# A Minibinder Against a Paenibacillus Stress Protein

The surface that the binder covered was mostly helical, with loops at its edges, and it mixed hydrophobic side chains with polar and charged ones. It belonged to a stress protein from Paenibacillus, or possibly to one domain of that protein.

Target sequence: MYEHLVLLKVKDSFTAEQREETVKKALAFKEEVPGILGISAGVIETENPQHKQGFALALRLTFEDKQACLHYDAHPAHQAFLKEVGPYIEEIIIADYPF

The binder, 87 residues long, faced it mainly with four strands and a loop.

Starting design: HELFKLTEEEYEELVEDLKETGFFASLRKGDYVLSIMKRGDRYSVKVYRFDEETGYYYLIGADYNVKTIEEAVDRAVELVNEAIAAQ

Predicted structure:
């Protein structure tokens, strides 16, 4: 199995409604992209600001294997998501690991 | 043994999209996907090939430290051709 973790720091202009829409689009990947075993996404509610570091959105995708994750990376649904959200992204942290 | 090439219009589309979004552009041509992402003051380039039998995209080349948009597009084309030559 292969895990793909994403933290997004977004511009203040990216509204709460847009953040909710982003979460919904990410959750829809489960139905659009083969090889996703599980997904969760949400608005970060970490209480301690020193732990949160200004990050606003988190995504977690579990893939069957690394190749499924690489396929997702190139998949039209994911690339459309990047084009839509990308202008609002200030920082991104990605952790990919086998388990 | 045919070389992968972009038309002038395809080249300009990638450059313009990346300038406009400031983050990401991609182009699909034949079985290939060229993907360019801005990371700080650098560009990450990834190129993929679609395999009709598996239904999957496969990463066939990457370069994570390209300085300019124009170099990133040129690098993407080069990576596809390097992968073709290695077959």
């Amino acid at each position: 199995m292969y895990e793909h973790l994403v933290l997004l720091k977004v511009k203040d202009s990216f509204t709460a409604e847009q953040r909710e829409e982003t979460v919904k689009k990410a959750l829809a990947f489960k139905e659009e992209v083969p090889g996703i075993l599980g997904i969760s996404a949400g608005v970060i509610e970490t209480e301690n600001p020193q732990h949160k570091q200004g990050f606003a959105l988190a995504l977690r995708l579990t893939f069957e294997d690394k190749q499924a994750c690489l396929h997702y990376d190139a998949h039209p649904a994911h690339q459309a998501f990047l084009k839509e959200v990308g202008p609002y992204i200030e920082e991104i942290i990605i952790a990919d690991y086998p388990f | 043994h045919e070389l992968f090439k972009l038309t002038e219009e395809e080249y300009e589309e990638l450059v313009e999209d990346l300038k406009e979004t400031g983050f990401f552009a991609s182009l699909r041509k034949g079985d290939y996907v060229l993907s360019i992402m801005k990371r700080g003051d650098r560009y990450s380039v990834k190129v993929y090939r679609f395999d009709e039998e598996t239904g999957y995209y496969y990463l066939i080349g990457a370069d994570y430290n390209v300085k300019t948009i124009e170099e990133a597009v040129d690098r993407a084309v080069e990576l596809v051709n390097e992968a073709i030559a290695a077959q």

All structures and all shifts in binding came from computation, and none was measured. Each trial altered the incumbent, the best design up to that point. Changes and positions refer to the binder, and the residues they touched belong to the target.

## Trial 1

The change was L to E at position 59, on strand 4, where leucine rested against the target's L70. The variant was a poorer predicted binder. Glutamate only grazed L70, and the binder's M37 lost touch with L82. A charged group probably made a weaker partner for this hydrophobic spot.

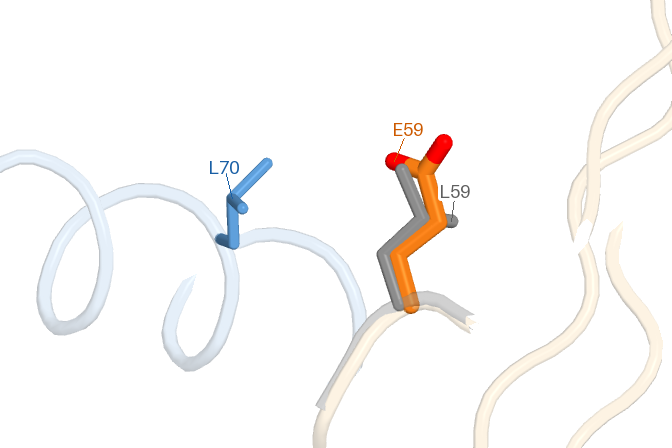
L to E at position 59 beside the target's L70, with the old side chain gray, the new one orange and target residues blue. These views use one predicted model apiece and draw its polar contacts as dashes; a bond that most other predictions lack is treated as absent in the text.

## Trial 2

This trial combined F to H at position 23, S to N at position 26 and Y to R at position 48. The loop phenylalanine lay against G86 and I89, the serine hydrogen-bonded to Q79 and K83, and the tyrosine covered D73 and A74, hydrogen-bonding to D73. The design underperformed badly in silico. It could not be placed reliably on the target, and no single change could be blamed.

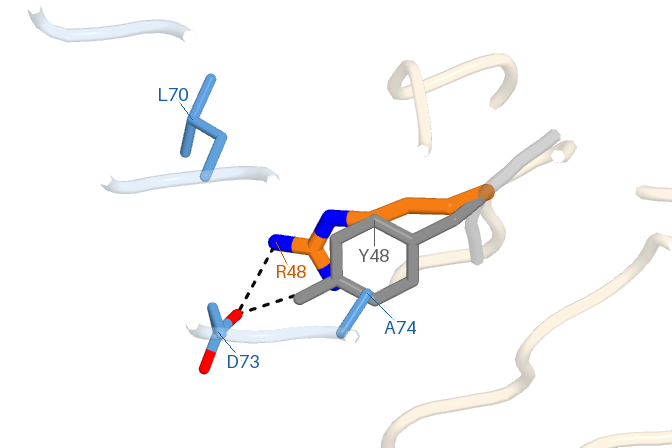
Y to R at position 48, with the target's L70, D73 and A74.

## Trial 3

Next came S to Y at position 26, K to H at position 46 and Y to T at position 56. Serine bonded to Q79 and K83, lysine formed a salt bridge with D73, and tyrosine touched Q67, A68 and H71. The result was inferior by the score. The new tyrosine leaned on serine's partners without hydrogen bonds, histidine held no lasting contact, and threonine missed A68. The lost polar pairings were a plausible cost.

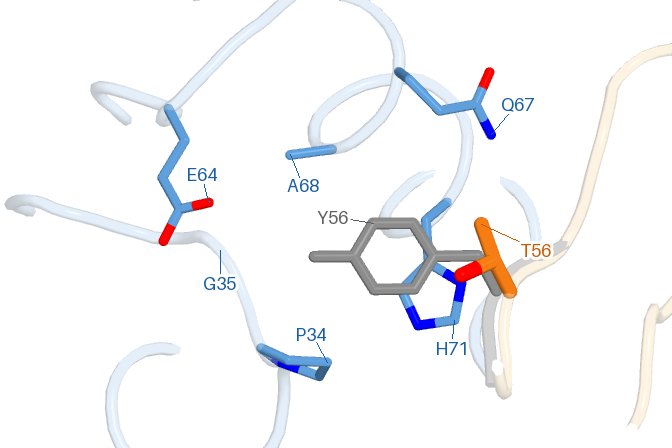
Y to T at position 56, near the target's Q67, A68 and H71.

## Trial 4

The changes were F to Y at position 24, K to H at position 46 and Y to F at position 57. Phenylalanine sat against Q79, L82 and K83, and lysine paired with D73. Tyrosine covered H71 and A74 while its backbone bonded to Q67 and H71. In silico, the incumbent outperformed this variant. Both new rings kept the old contacts, but the salt bridge disappeared, and the binder's S26 and R28 lost contacts too. Histidine, short and mostly uncharged, probably could not replace lysine.

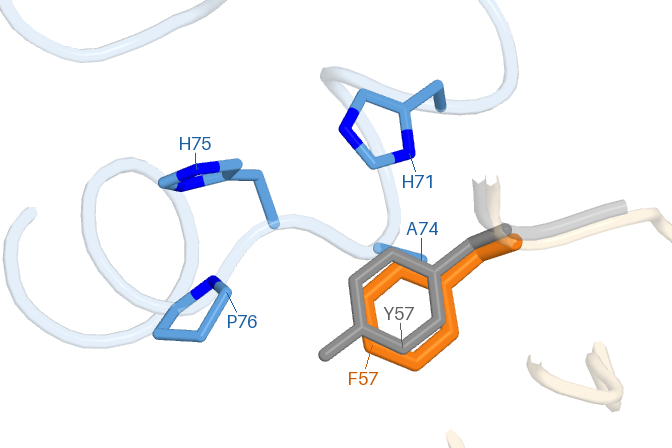
Y to F at position 57, with the target's H71, A74, H75 and P76.

## Trial 5

Here F to A at position 23 and F to L at position 24 accompanied V to T at position 33. The rings spanned Q79, L82, K83, G86 and I89, while valine just brushed Q79. A far poorer predicted binder resulted, with no trustworthy bound arrangement. Removing two neighboring rings may have cost too much buried surface, although neither change was isolated.

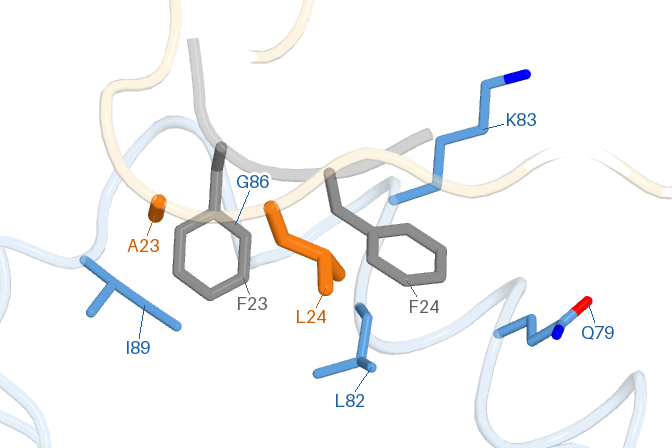
F to A at position 23 and F to L at position 24, facing the target's Q79, L82, K83, G86 and I89.

## Trial 6

The change was Y to L at position 57, where the ring covered H71 and A74 and the backbone bonded to Q67 and H71. By the score, the variant was greatly inferior, and its placement was uncertain. Leucine retained the backbone groups and a hydrophobic character, so the flat ring itself seemed to matter.

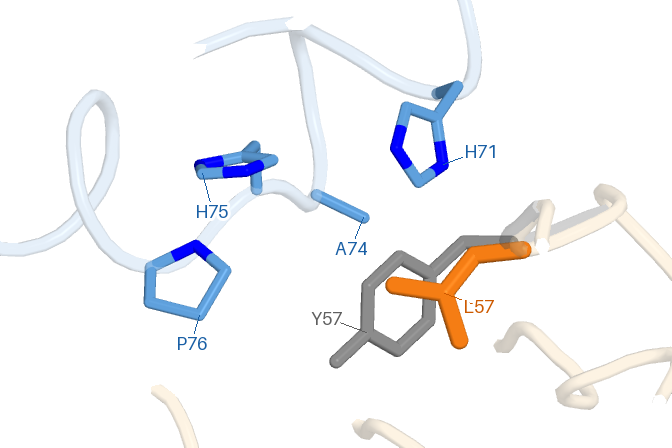
Y to L at position 57, beside the target's H71, A74, H75 and P76.

## Trial 7

This trial made Y to K at position 48, replacing the strand 3 ring that lay over D73 and A74. It underperformed heavily in silico, yielding no dependable complex. Lysine could in principle have paired with D73, but a flexible, charged chain apparently could not stand in for the ring's packing.

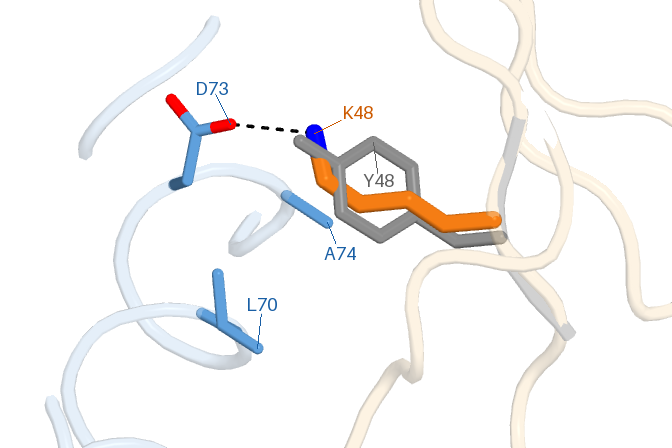
Y to K at position 48, near the target's L70, D73 and A74.

## Trial 8

F to Y at position 24 and Y to F at position 57 joined R to M at position 39. The phenylalanine touched Q79, L82 and K83, the tyrosine engaged Q67, H71 and A74, and arginine skimmed I92. The design was about level by the score, and the incumbent stayed. Methionine settled against I92 and position 57 kept its contacts, but position 24 lost K83, and the binder's R28 released its partners. Gains and losses may have cancelled.

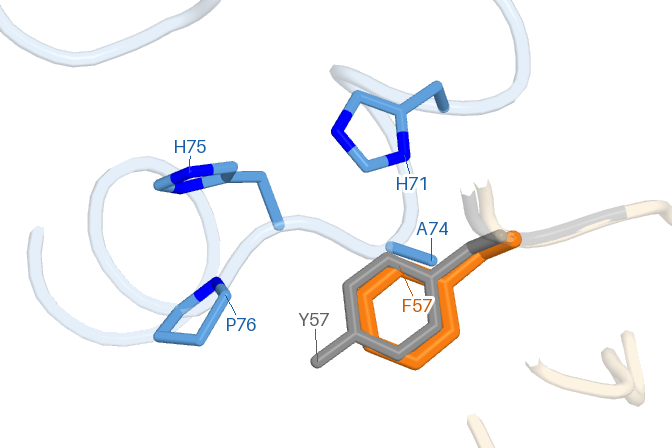
Y to F at position 57, alongside the target's H71, A74, H75 and P76.

## Trial 9

The changes were Y to W at position 48, Y to H at position 56 and Y to E at position 58. The first tyrosine covered D73 and A74, the second Q67, A68 and H71, and the third Q67. This was a much poorer predicted binder. With no credible model of the complex, contacts could not explain the loss.

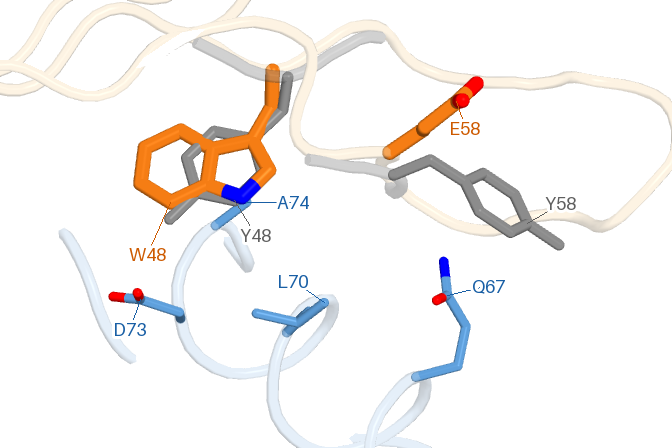
Y to W at position 48 and Y to E at position 58, with the target's Q67, L70, D73 and A74.

## Trial 10

F to Y at position 23 came with S to E at position 26 and Y to F at position 56. The old residues met G86 and I89, bonded to Q79 and K83, and touched Q67, A68 and H71, respectively. The combination was far inferior by the score. Position 23 kept its partners, position 56 lost A68, and glutamate merely rested on Q79, without bridging to K83. Losing serine's hydrogen bonds probably contributed.

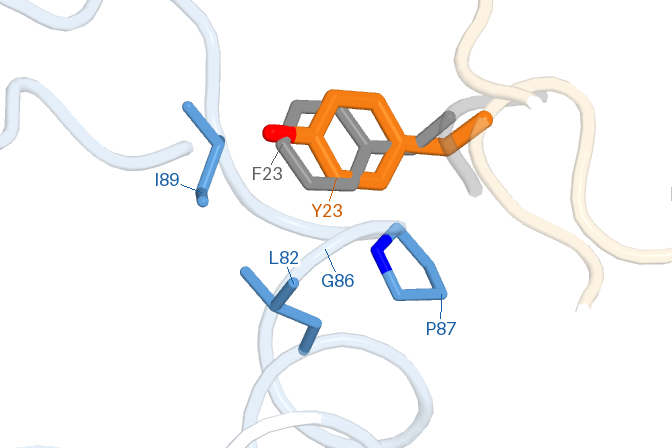
F to Y at position 23, near the target's L82, G86, P87 and I89.

## Trial 11

This trial brought V to W at position 33, M to S at position 37 and Y to R at position 57. Valine grazed Q79, methionine touched L82, and tyrosine engaged Q67, H71 and A74. The variant underperformed severely in silico and could not be positioned with confidence. Given trial 6, removing the ring at position 57 might have been enough.

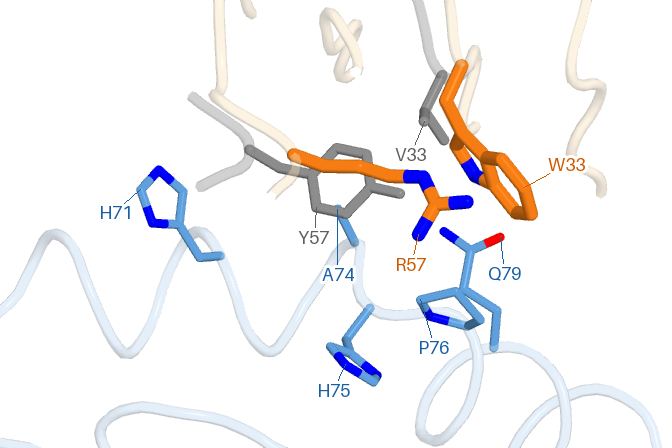
Y to R at position 57 and V to W at position 33, with the target's H71, A74, P76 and Q79.

## Trial 12

The changes were D to E at position 17, F to Y at position 24 and L to E at position 59. Aspartate, on helix 1, had no stable partner, phenylalanine touched Q79, L82 and K83, and leucine met L70. The design outperformed the incumbent in silico, and all three changes were carried forward.

Glutamate 17 lay against K83 and formed a salt bridge, presumably thanks to its extra length. Tyrosine added a hydrogen bond to Q79, and the binder's F23 reached I92. Glutamate 59 again only grazed L70. Since it had hurt alone, the other changes probably outweighed it.

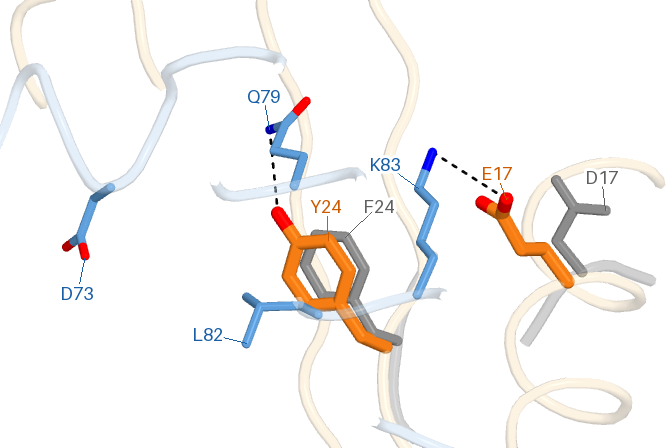
F to Y at position 24 and D to E at position 17, with the target's Q79, L82 and K83.

## Trial 13

F to Y at position 23 accompanied K to R at position 46 and Y to F at position 56. Phenylalanine now touched G86, I89 and I92, lysine bridged to D73, and tyrosine met only H71. The outcome was a far poorer predicted binder. Positions 46 and 56 kept their contacts, but position 23 lost I92, and the binder's S26 lost its bond to Q79. These modest shifts hardly explained so large a drop.

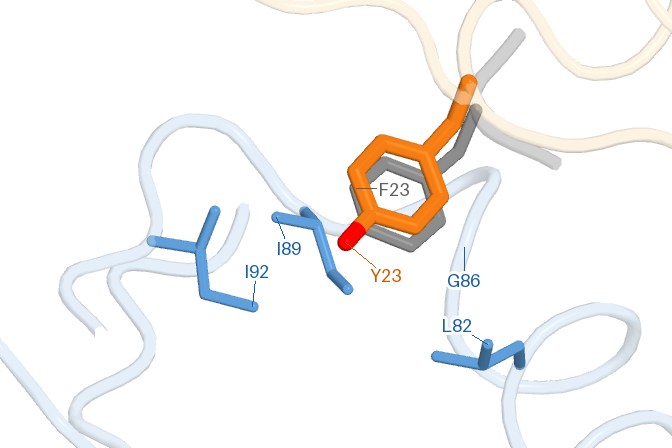
F to Y at position 23, beside the target's L82, G86, I89 and I92.

## Trial 14

The change was Y to Q at position 57, whose ring still covered H71 and A74. The variant proved greatly inferior by the score, with no reliable placement. Of the replacements tried here, only phenylalanine had preserved the contacts, again suggesting a need for an aromatic face.

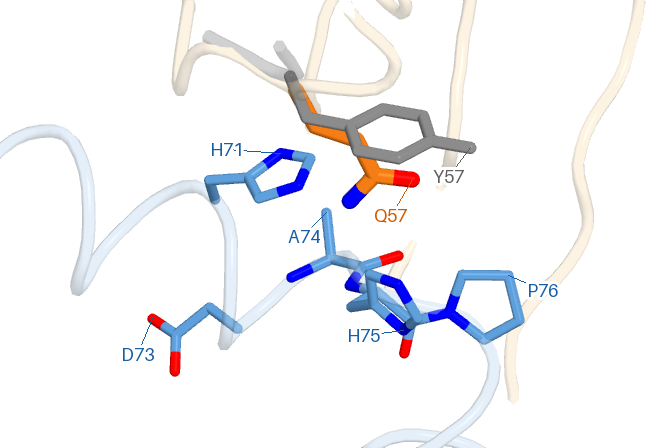
Y to Q at position 57, laid onto the earlier design's pose near the target's H71, A74 and P76.

## Trial 15

This trial combined T to S at position 21, Y to L at position 48 and E to D at position 59. Threonine touched P87, tyrosine covered D73 and A74, and glutamate brushed L70. In silico it underperformed by a wide margin. Serine only skimmed G86 and P87, leucine kept just A74, and aspartate remained marginal at L70. The binder's Y24 and R28 also lost bonds to Q79. The smaller side chains probably left the interface underfilled.

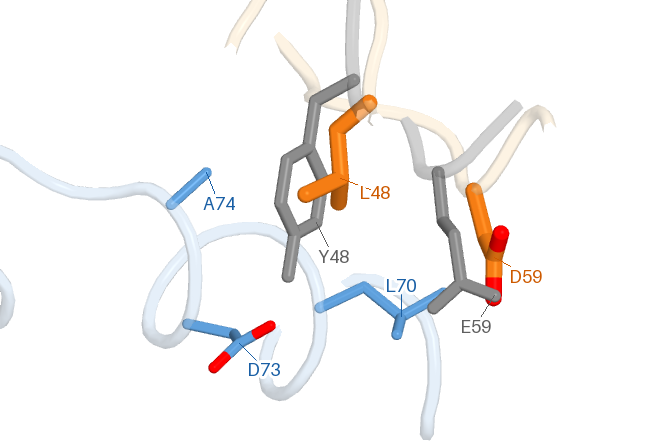
Y to L at position 48 and E to D at position 59, with the target's L70, D73 and A74.

## Trial 16

The change was T to N at position 21, where threonine on helix 1 rested on P87. This gave a better predicted binder, which became the incumbent. Asparagine kept P87, added G86 and hydrogen-bonded to the backbone of K83. Its amide probably reached a backbone carbonyl that the shorter threonine could not.

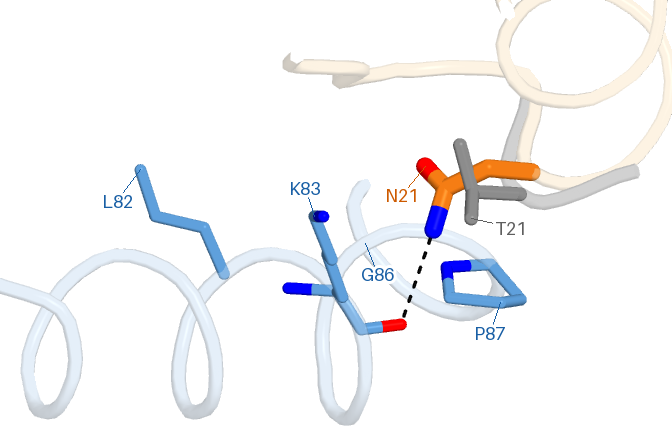
T to N at position 21, with the target's L82, K83, G86 and P87.

## Trial 17

The changes were H to Q at position 1, R to V at position 28 and Y to F at position 48. Histidine had no lasting contact, while arginine touched P76 and bonded to Q79 and the backbone of A74. Tyrosine covered D73 and A74, though it no longer hydrogen-bonded to D73. The design was superior by the score, and all three changes were kept.

Glutamine made no stable contact, valine merely brushed Q79, and phenylalanine preserved the ring's packing. The binder's S26 gained packing against Q79, but its Y24 lost the bond there and its E59 came near the like-charged D73. The contacts did not explain the gain, though arginine's bonds and the hydroxyl at position 48 appeared dispensable.

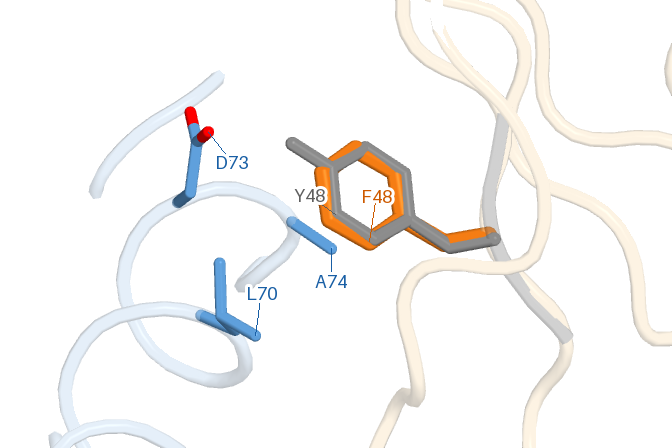
Y to F at position 48, near the target's L70, D73 and A74.

## Trial 18

Y to L at position 24 came with S to Y at position 26 and F to W at position 48. Tyrosine touched Q79, L82 and K83, serine bonded to Q79 and K83, and phenylalanine covered D73 and A74. The incumbent far outperformed this variant in silico. Leucine lost Q79, the new tyrosine lay on Q79, A80 and K83 without hydrogen bonds, and tryptophan traded D73 for Q79. The binder's E17 and N21 lost packing too, suggesting that the bulkier rings had shifted the fit.

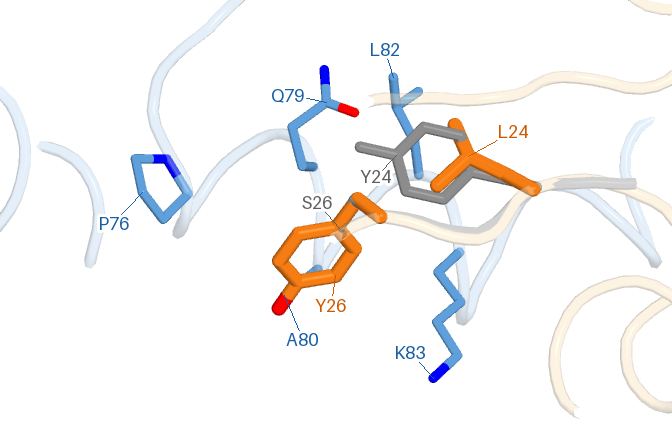
S to Y at position 26 and Y to L at position 24, with the old binder laid onto the new pose by the target's Q79, L82 and K83.

## Trial 19

The change was E to R at position 17, where glutamate formed a salt bridge with K83. The variant was a much poorer predicted binder. Arginine found no stable partner, and the binder's S26 lost its bond to K83. Reversing the charge probably turned attraction into repulsion.

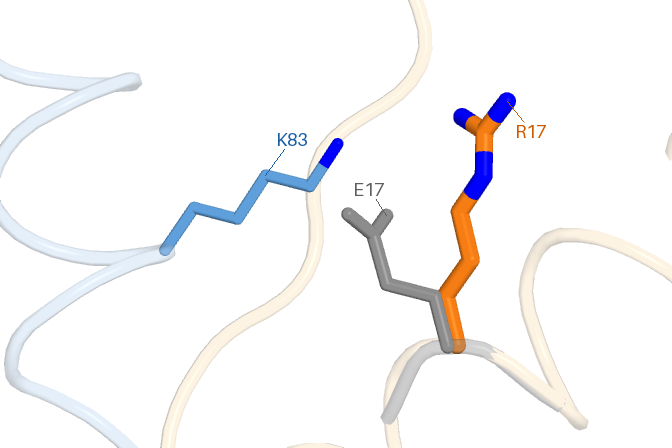
E to R at position 17, beside the target's K83.

## What the target wanted

The best design came from trial 17 and included the changes from trials 12 and 16. It was far superior to the start by the score, with a confidently modelled interface.

Final design: QELFKLTEEEYEELVEELKENGFYASLVKGDYVLSIMKRGDRYSVKVFRFDEETGYYYEIGADYNVKTIEEAVDRAVELVNEAIAAQ

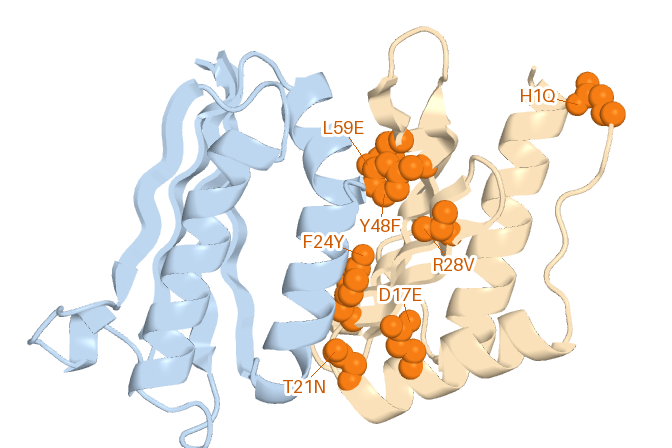
The final complex, with the target pale blue, the binder pale orange and side chains differing from the start as orange spheres.

The predictions favored aromatic rings across this surface: F23 against the target's G86, I89 and I92, Y24 against Q79, L82 and K83, F48 over D73 and A74, and Y57 over H71 and A74. The binder's Y56 and Y58 flanked that last ring, touching H71 and Q67.

They also favored well-placed polar partners. Around the target's K83, these were an acid with glutamate's reach at position 17, an amide at position 21 and a small hydroxyl at position 26. The target's D73 was paired with lysine at position 46. At position 59, leucine had outscored glutamate in the only direct comparison, although glutamate survived.

The clearest things to avoid were a positive charge at position 17, lysine at position 48 and a non-aromatic residue at position 57. Replacing the binder's F23 or S26, or putting histidine at position 46, also fared poorly in the predictions, though always alongside other changes.